Substitutions in an antibody against a cyanobacterial helix-turn-helix protein

The surface that the antibody covered on this cyanobacterial helix-turn-helix protein centered on a polar loop. Helices on either side offered nonpolar side chains interspersed with charged and polar ones. All structures here were computed, and every change in binding reflects a model's assessment of the predicted interface rather than a measurement.

The target sequence was: MGKAGQALKKVLETYEISQNQLAVIMQTARSNVHRWINETRDPTAEAVLEIRDGLERINPNAAKDFIKLYLGDSVEEY

The starting antibody Fv was: VH: QVQLKESGPGLVAPSQSLSITCTVSGFSLTRVYVHWVRQPPGKGLEWLGMMNKFGEELYNSALKSRLSISKDNSKSQVFLKMNSLQTDDTAMYYCASTSPESLYFMAYWGQGTSVTVSS VL: DIVMTQSPSSLAMSVGQKVTMNCKSSQSLLFKQIKKNFLAWYQQKPGQSPKLLIYFASTRESGVPDRFIGSGSGTDFTLTISSVEAEDLADYFCQQAYEPTRTFGGGTKVEIK

The predicted pose of the binder on its target:
């Protein structure tokens, strides 16, 4: 389970966004979203940016929390 | 000005392949989604497919096995290939683009290119 | 696949009359979190390419006259031309964008008497 996939899973649960709903907004297959959350390999860096932008279109707070969860350890030390 | 222009072979023999090029001007292909749509004579619109930002090729489920979409961002071109053509594949073929402001709907359309499949 | 069904298949109206056509989807097109229906209407005049009229069910594309009114939500949608003009002779298609794999309705042909 990659760190970006874990962050995404938690954000989808917290904001009650289904994997299918995210797939709709991102214009990608539902299986692609499922793979990001459930497999050991994280999304590519480019896909992380598209995930953030997709979450922003749904709920800006979800996008912020996704970034905080994914990058928060490094940002908090600042 | 935004323009899309299809270029295709006009006439294709049955069982052969169709290749159509869509040339896009007015904005970068990286900012929009280009869709392929066909219309048989006297009939309605049929969505064929698109390529998304992840390189996924998304297709009409009934035609998926015969379709291939690719693009060349540097030439602002999108390509449609369809295999194993039959006479009922005769149609006007369009490419259509979203706008950068609305990524979900086909705001700009080419003039279409007529393809006839005949022996 | 989301099936889109349009009715009627054709109609004829005199200039100045109200035109109403319907579009039904096999699944809801409403994205509740953003309160948007992923439904568009296209106009295709004889011999021309389709033109986007209405998106998100009720928003007119730039340059589209006020007489074109999109309404409805969920699975049931309506395009209304409040006072039809001769230039409105066209086929009208609805299209869902809820799934990445788009589908069109079968169309409604509008004729002007």
């Amino acid at each position: 389970m990659g760190k970006a996939g874990q962050a995404l899973k938690k954000v989808l649960e917290t904001y009650e966004i289904s994997q299918n709903q995210l797939a709709v907004i991102m214009q990608t297959a539902r299986s692609n979203v499922h793979r990001w959350i459930n497999e050991t390999r994280d999304p590519t860096a480019e896909a992380v940016l598209e995930i953030r932008d997709g979450l922003e279109r749904i709920n800006p707070n979800a996008a912020k929390d996704f970034i905080k969860l994914y990058l928060g350890d490094s940002v908090e030390e600042y | 000005q935004v323009q899309l222009k299809e270029s295709g072979p006009g006439l294709v023999a049955p069982s052969q392949s169709l290749s159509i090029t869509c040339t896009v001007s007015g904005f970068s292909l990286t900012r929009v989604y280009v869709h392929w749509v066909r219309q048989p004579p006297g009939k309605g619109l049929e969505w064929l497919g698109m390529m998304n930002k992840f390189g996924e090729e998304l297709y009409n489920s009934a035609l998926k096995s015969r379709l291939s979409i690719s693009k060349d961002n540097s030439k602002s071109q999108v390509f449609l290939k369809m295999n194993s053509l039959q006479t009922d594949d005769t149609a006007m073929y369009y490419c259509a683009s979203t706008s950068p402001e609305s990524l979900y709907f086909m705001a700009y359309w080419g003039q279409g290119t007529s393809v006839t499949v005949s022996s | 696949d989301i099936v889109m069904t349009q009715s009627p298949s054709s109609l004829a109206m005199s200039v100045g009359q109200k035109v109403t056509m319907n579009c039904k989807s096999s699944q809801s097109l409403l994205f509740k979190q953003i309160k948007k229906n992923f439904l568009a209407w296209y106009q295709q005049k004889p011999g021309q390419s389709p033109k986007l009229l209405i998106y998100f069910a009720s928003t007119r594309e730039s340059g589209v006259p006020d007489r074109f009114i999109g309404s409805g939500s969920g699975t049931d949608f309506t395009l209304t031309i409040s006072s039809v003009e001769a230039e409105d002779l066209a086929d009208y298609f609805c299209q869902q964008a809820y799934e990445p794999t788009r589908t069109f309705g079968g169309g409604t042909k509008v004729e002007i008497k």

Heavy and light chain residues carry the prefixes H: and L:, while target residues have none. Numbering runs sequentially along each chain, without an antibody numbering scheme. Initially, both chains converged on Q27 in the loop, CDR-H2 reached toward W36, A47 and E50, and CDR-L1 lay over Q21, V24, I25 and I58. Each round was compared with the incumbent, the best design up to that point.

Round 1 introduced H:L103→P + L:Y98→W, which was predicted to boost binding. In CDR-H3, proline preserved the backbone hydrogen bond to Q27. In CDR-L3, tryptophan rested on V24 as tyrosine had, and L:F38 now joined it there. A stiffer loop and better burial of the valine were both plausible explanations, but their effects could not be separated. Both substitutions were carried forward.

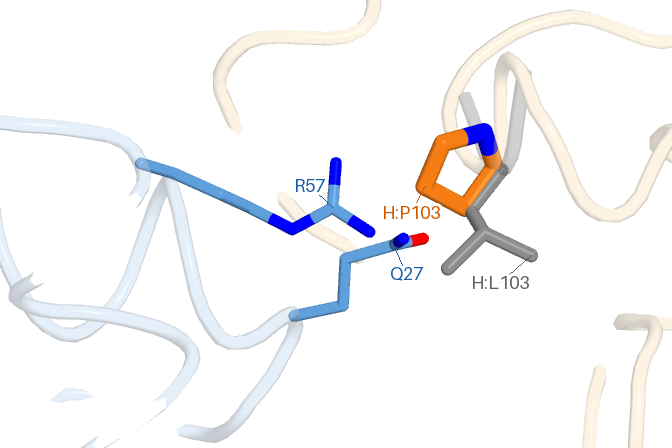
H:L103→P is shown beside Q27 and R57, with the old side chain gray, the new one orange and target residues blue. Throughout, dashed lines are the polar contacts of just the one model drawn; some don't hold up in repeat predictions, and the text doesn't count them.

In round 2, H:F54→L was predicted to be beneficial. The CDR-H2 phenylalanine had touched M26, T28, W36, A47 and E50, whereas leucine kept only W36, A47 and E50. Nearby, H:K53 came to lie against E50 and H:E56 gained a hydrogen bond to N32. The smaller hydrophobic side chain may have let its neighbors settle closer to the target. This variant became the incumbent.

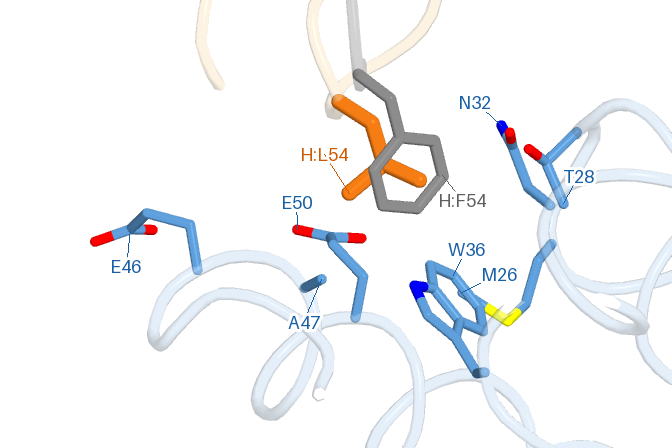
H:F54→L is shown with M26, T28, W36, A47 and E50.

Round 3 tried H:K53→P, and the design was far less likely to bind, by the model. Lysine had rested against the acidic E50, while proline made no lasting contact. Despite some gains nearby, the hydrogen bonds from H:N52 to the Q27 backbone and from L:Q33 to the E16 backbone disappeared. Proline probably distorted CDR-H2 as well as removing a complementary charge. Lysine stayed.

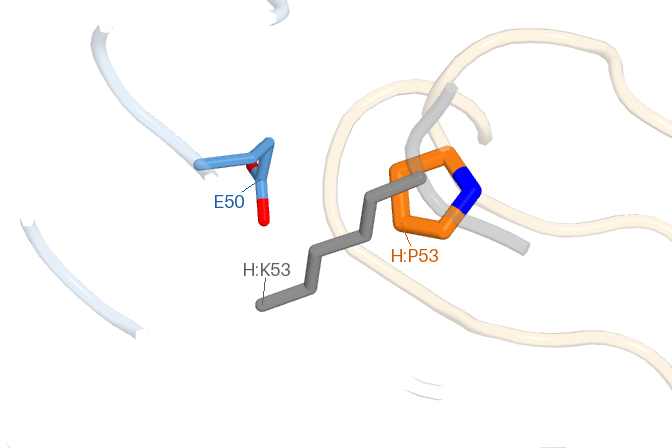
H:K53→P is shown near E50.

H:Y33→K, in round 4, was predicted to diminish binding. The CDR-H1 tyrosine had lain against Q27, but lysine only grazed M26 and Q27. The glutamine lost its hydrogen bond to the H:P103 backbone and bonded to the backbone of CDR-L3 instead. A flexible, charged side chain seemed a poor replacement for a broad ring, and tyrosine was retained.

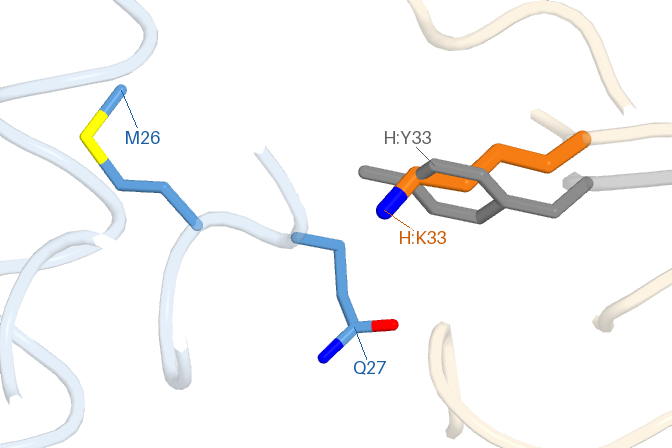
H:Y33→K is shown with M26 and Q27.

Round 5 made H:N52→L, which was predicted to be severely damaging. This CDR-H2 asparagine had hydrogen-bonded to the Q27 backbone, something a leucine side chain cannot do. Leucine leaned on T28 instead, and the light chain lost contacts with V24 and Q27, although H:K53 formed a salt bridge with E50. The original bond may have helped align both chains on the target. The incumbent stood.

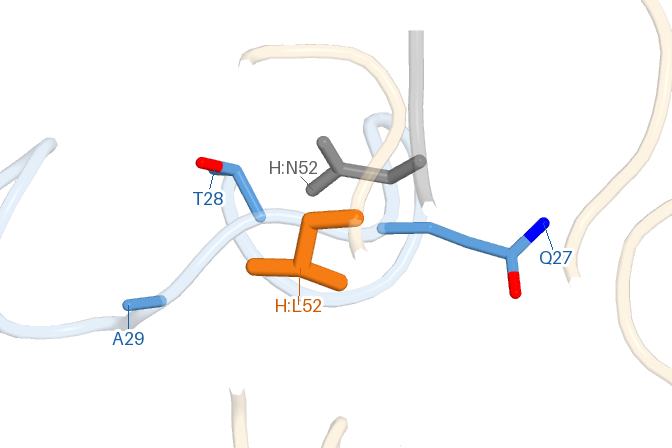
H:N52→L is shown beside Q27, T28 and A29.

For round 6, H:L58→F was predicted to be neutral. At this CDR-H2 position leucine had scarcely reached Q27, while the larger ring covered T28 and A29. However, Q27 lost its contact with H:Y33 and traded its hydrogen bond to H:P103 for one to L:A97. Gains and losses apparently balanced, and the substitution was not adopted.

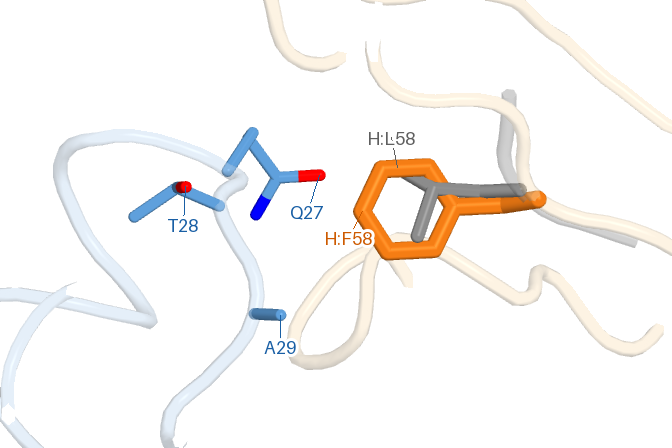
H:L58→F is shown with Q27, T28 and A29.

Round 7 combined L:W98→Y + L:T101→L in CDR-L3 and was predicted to be deleterious. Tyrosine still touched V24, and L:101 made no persistent target contact as either residue. The contact between L:F38 and V24, which had arrived in round 1, vanished. That suggested tryptophan helped organize the packing around the valine, though an indirect effect from L:101 remained possible. Neither change was kept.

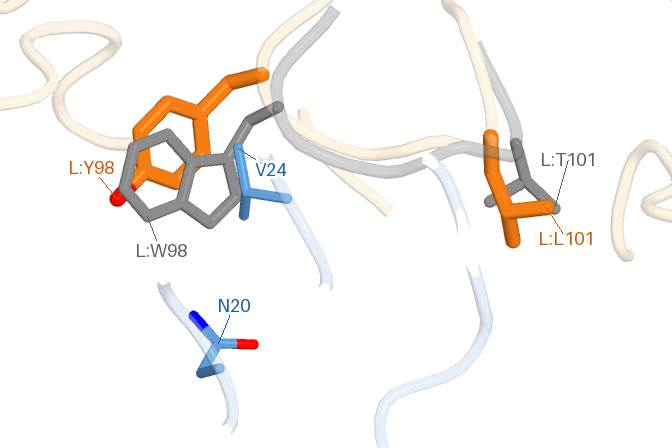
L:W98→Y + L:T101→L is shown with N20 and V24.

In round 8, H:L54→F + H:Y104→W + H:F105→Y was predicted to diminish binding sharply. Phenylalanine again reached M26 and T28, while the H:E56 bond to N32 and the L:F31 contact with V24 were lost. In CDR-H3, tryptophan preserved tyrosine's hydrogen bond to the I25 backbone and its packing against I25, Q27 and R57. Neither residue at H:105 engaged the target steadily. Round 2 made H:54 a suspect, but could not establish it as the whole cause. The set was discarded.

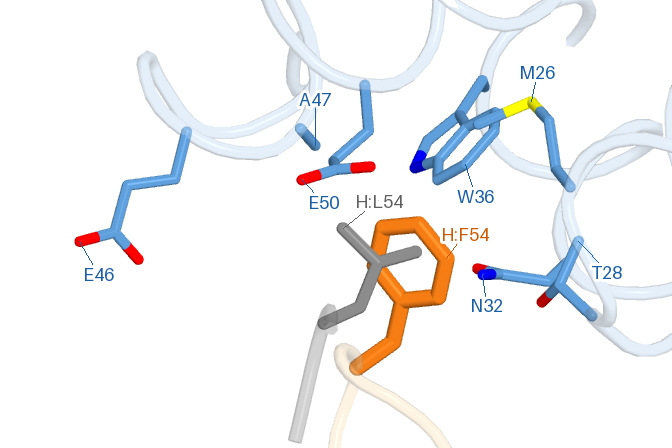
H:L54→F is shown with M26, T28, N32, W36, A47 and E50.

With H:Y33→H in round 9, the antibody was less likely to bind, by the model. Histidine still lay against Q27, and salt bridges formed from H:K53 to E50 and from L:E99 to R30. Yet H:P103 lost its bond to Q27, H:L54 left W36 for E46, and L:W98 left V24. Lysine had cost the same Q27 bond, suggesting that tyrosine's larger ring helped position the glutamine. Tyrosine remained.

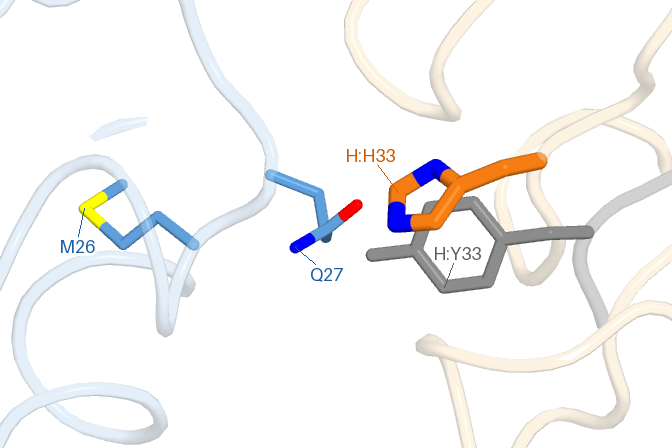
H:Y33→H is shown beside M26 and Q27.

Round 10 tested L:F31→I, which was predicted to be tolerated, with essentially no change. The CDR-L1 phenylalanine had spanned Q21, V24, I25 and I58. Isoleucine covered only V24 and I25, but L:F38 gained contact with I25, perhaps compensating. An aromatic ring appeared dispensable here, and the incumbent was unchanged.

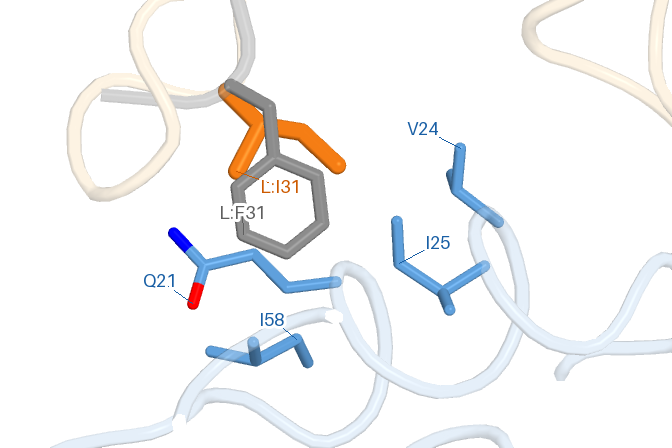
L:F31→I is shown with Q21, V24, I25 and I58.

Round 11 brought H:L54→I + H:E56→I + L:F31→Y, a combination predicted to be highly deleterious. The model could not place the antibody with confidence, so the new contacts were unknown. Isoleucine at H:56 could not have replaced glutamate's hydrogen bonds to T28, N32 and the A29 backbone, but the changes at H:54 and L:31 might also have contributed. None was retained.

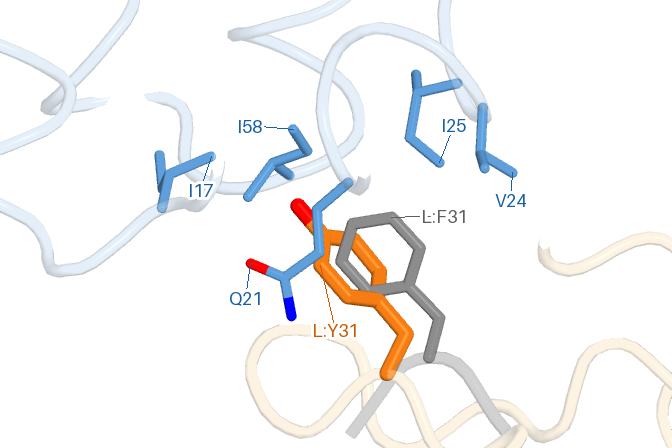
L:F31→Y is shown with I17, Q21, V24, I25 and I58.

In round 12, H:L58→F + H:Y104→W + L:F31→H was predicted to be advantageous. Phenylalanine reached T28, and tryptophan maintained tyrosine's contacts, including the bond to the I25 backbone. Histidine preserved the old ring's packing at L:31 and added a hydrogen bond to the Q21 backbone. Elsewhere, the H:P100 backbone bonded to R57 and H:L54 reached E46, while H:E56 released the A29 backbone. A polar ring plausibly suited the edge of the hydrophobic patch, but no single substitution could be credited, and H:L58→F alone had been predicted neutral. All three entered the incumbent.

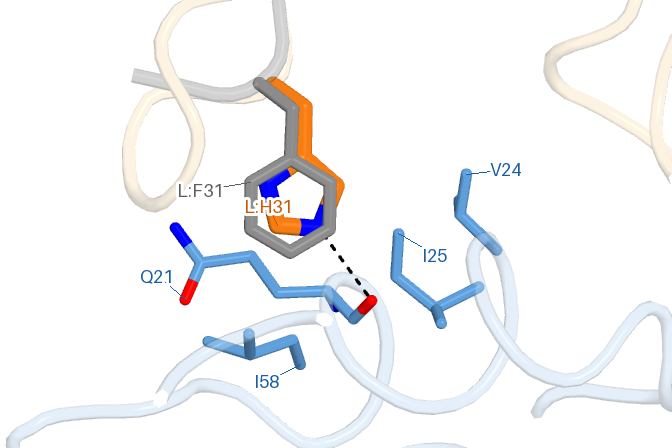
L:F31→H is shown with Q21, V24, I25 and I58.

Round 13 applied H:W104→F + L:H31→F + L:Q33→D and was predicted to diminish binding. Both phenylalanines kept the packing but, lacking polar groups, gave up the hydrogen bonds to the I25 and Q21 backbones. In CDR-L1, the shorter aspartate bonded to Q21, abandoning glutamine's bond to the E16 backbone and its contacts with I17 and I58. H:P100 also lost R57. The forfeited backbone bonds offered a likely explanation, although individual costs were unresolved. The incumbent held.

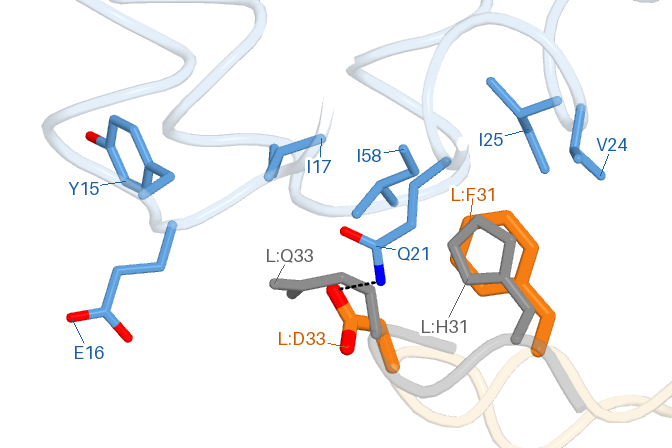
L:H31→F + L:Q33→D is shown with E16, I17, Q21, V24, I25 and I58.

After L:I34→P in round 14, the design was much less likely to bind, by the model. Isoleucine had rested on I58, whereas proline touched I25. L:H31 lost both Q21 and I58, despite new heavy chain contacts around Q27. Proline's constrained backbone probably reshaped CDR-L1, so that its neighbors suffered too. Isoleucine was kept.

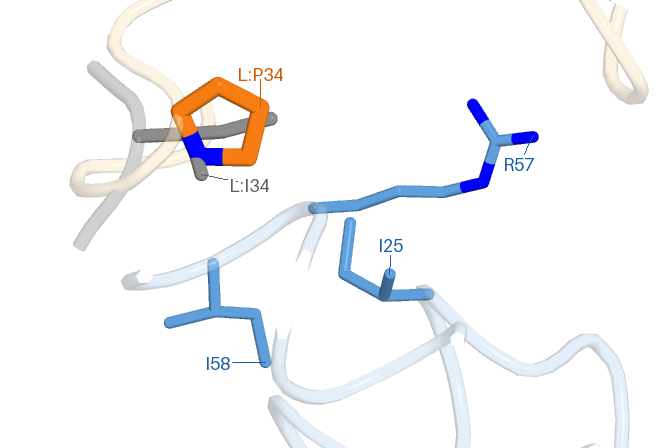
L:I34→P is shown with I25, R57 and I58.

Round 15 substituted H:L54→G + H:E56→A + H:P103→L, which was predicted to be strongly damaging. Glycine gave up the packing against W36, E46, A47 and E50, and alanine could not hydrogen-bond to T28 or N32. Leucine at H:103 retained the backbone bond to Q27 but lacked proline's contact with R57. H:K53 also left E50. Stripping CDR-H2 of its contacts probably mattered, though H:103 could have shared the blame. These changes were dropped.

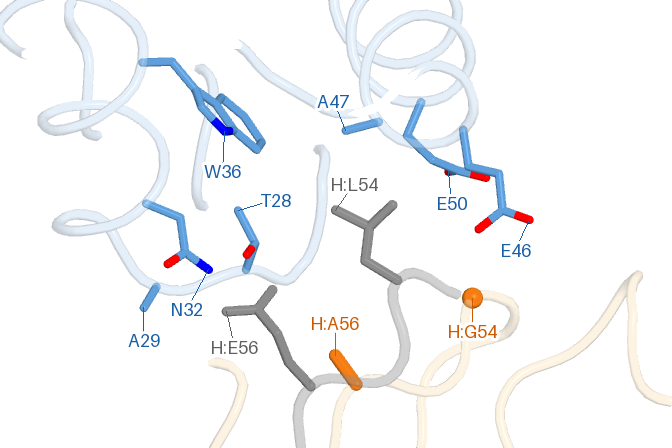
H:L54→G + H:E56→A is shown with T28, N32, W36, E46, A47 and E50.

The best design overall came from round 12 and carried H:F54→L + H:L58→F + H:L103→P + H:Y104→W + L:F31→H + L:Y98→W. By the model, it was far more likely to bind than the starting antibody, and its interface was predicted with confidence.

Its sequence was: VH: QVQLKESGPGLVAPSQSLSITCTVSGFSLTRVYVHWVRQPPGKGLEWLGMMNKLGEEFYNSALKSRLSISKDNSKSQVFLKMNSLQTDDTAMYYCASTSPESPWFMAYWGQGTSVTVSS VL: DIVMTQSPSSLAMSVGQKVTMNCKSSQSLLHKQIKKNFLAWYQQKPGQSPKLLIYFASTRESGVPDRFIGSGSGTDFTLTISSVEAEDLADYFCQQAWEPTRTFGGGTKVEIK

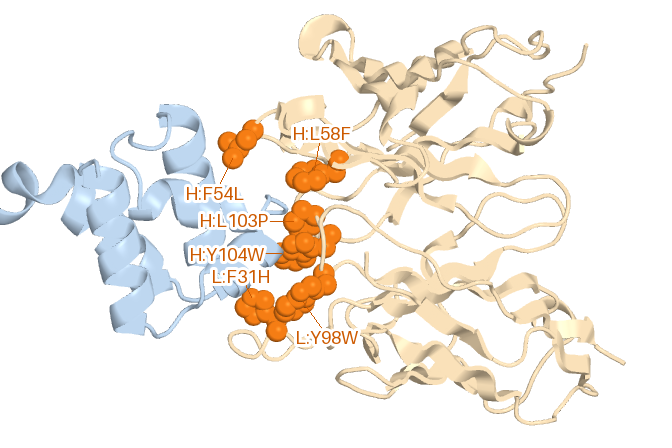
The final complex is shown with the target pale blue, the antibody pale orange and the substituted side chains as orange spheres.

For this target, the predictions favored enclosing Q27 with tyrosine at H:33, asparagine at H:52 and hydrogen bonds from L:R102 and the H:103 backbone. Around W36, A47 and E50, they favored leucine over phenylalanine at H:54, flanked by lysine at H:53 and a glutamate at H:56 able to bond to T28 and N32. The V24, I25 and I58 patch suited nonpolar cover from L:W98, L:F38 and L:I34. Side chains that both packed and hydrogen-bonded to the target backbone, namely H:W104, L:H31 and L:Q33, also appeared favorable, although that evidence came from combined substitutions.

The predictions disfavored proline at H:53 or L:34, even though it was accommodated at H:103. They also argued against lysine or histidine at H:33, leucine at H:52, and combinations that removed the polar side chain at H:56. Extra contacts, even salt bridges, were not enough to improve predicted binding when the arrangement around Q27 and V24 was disturbed.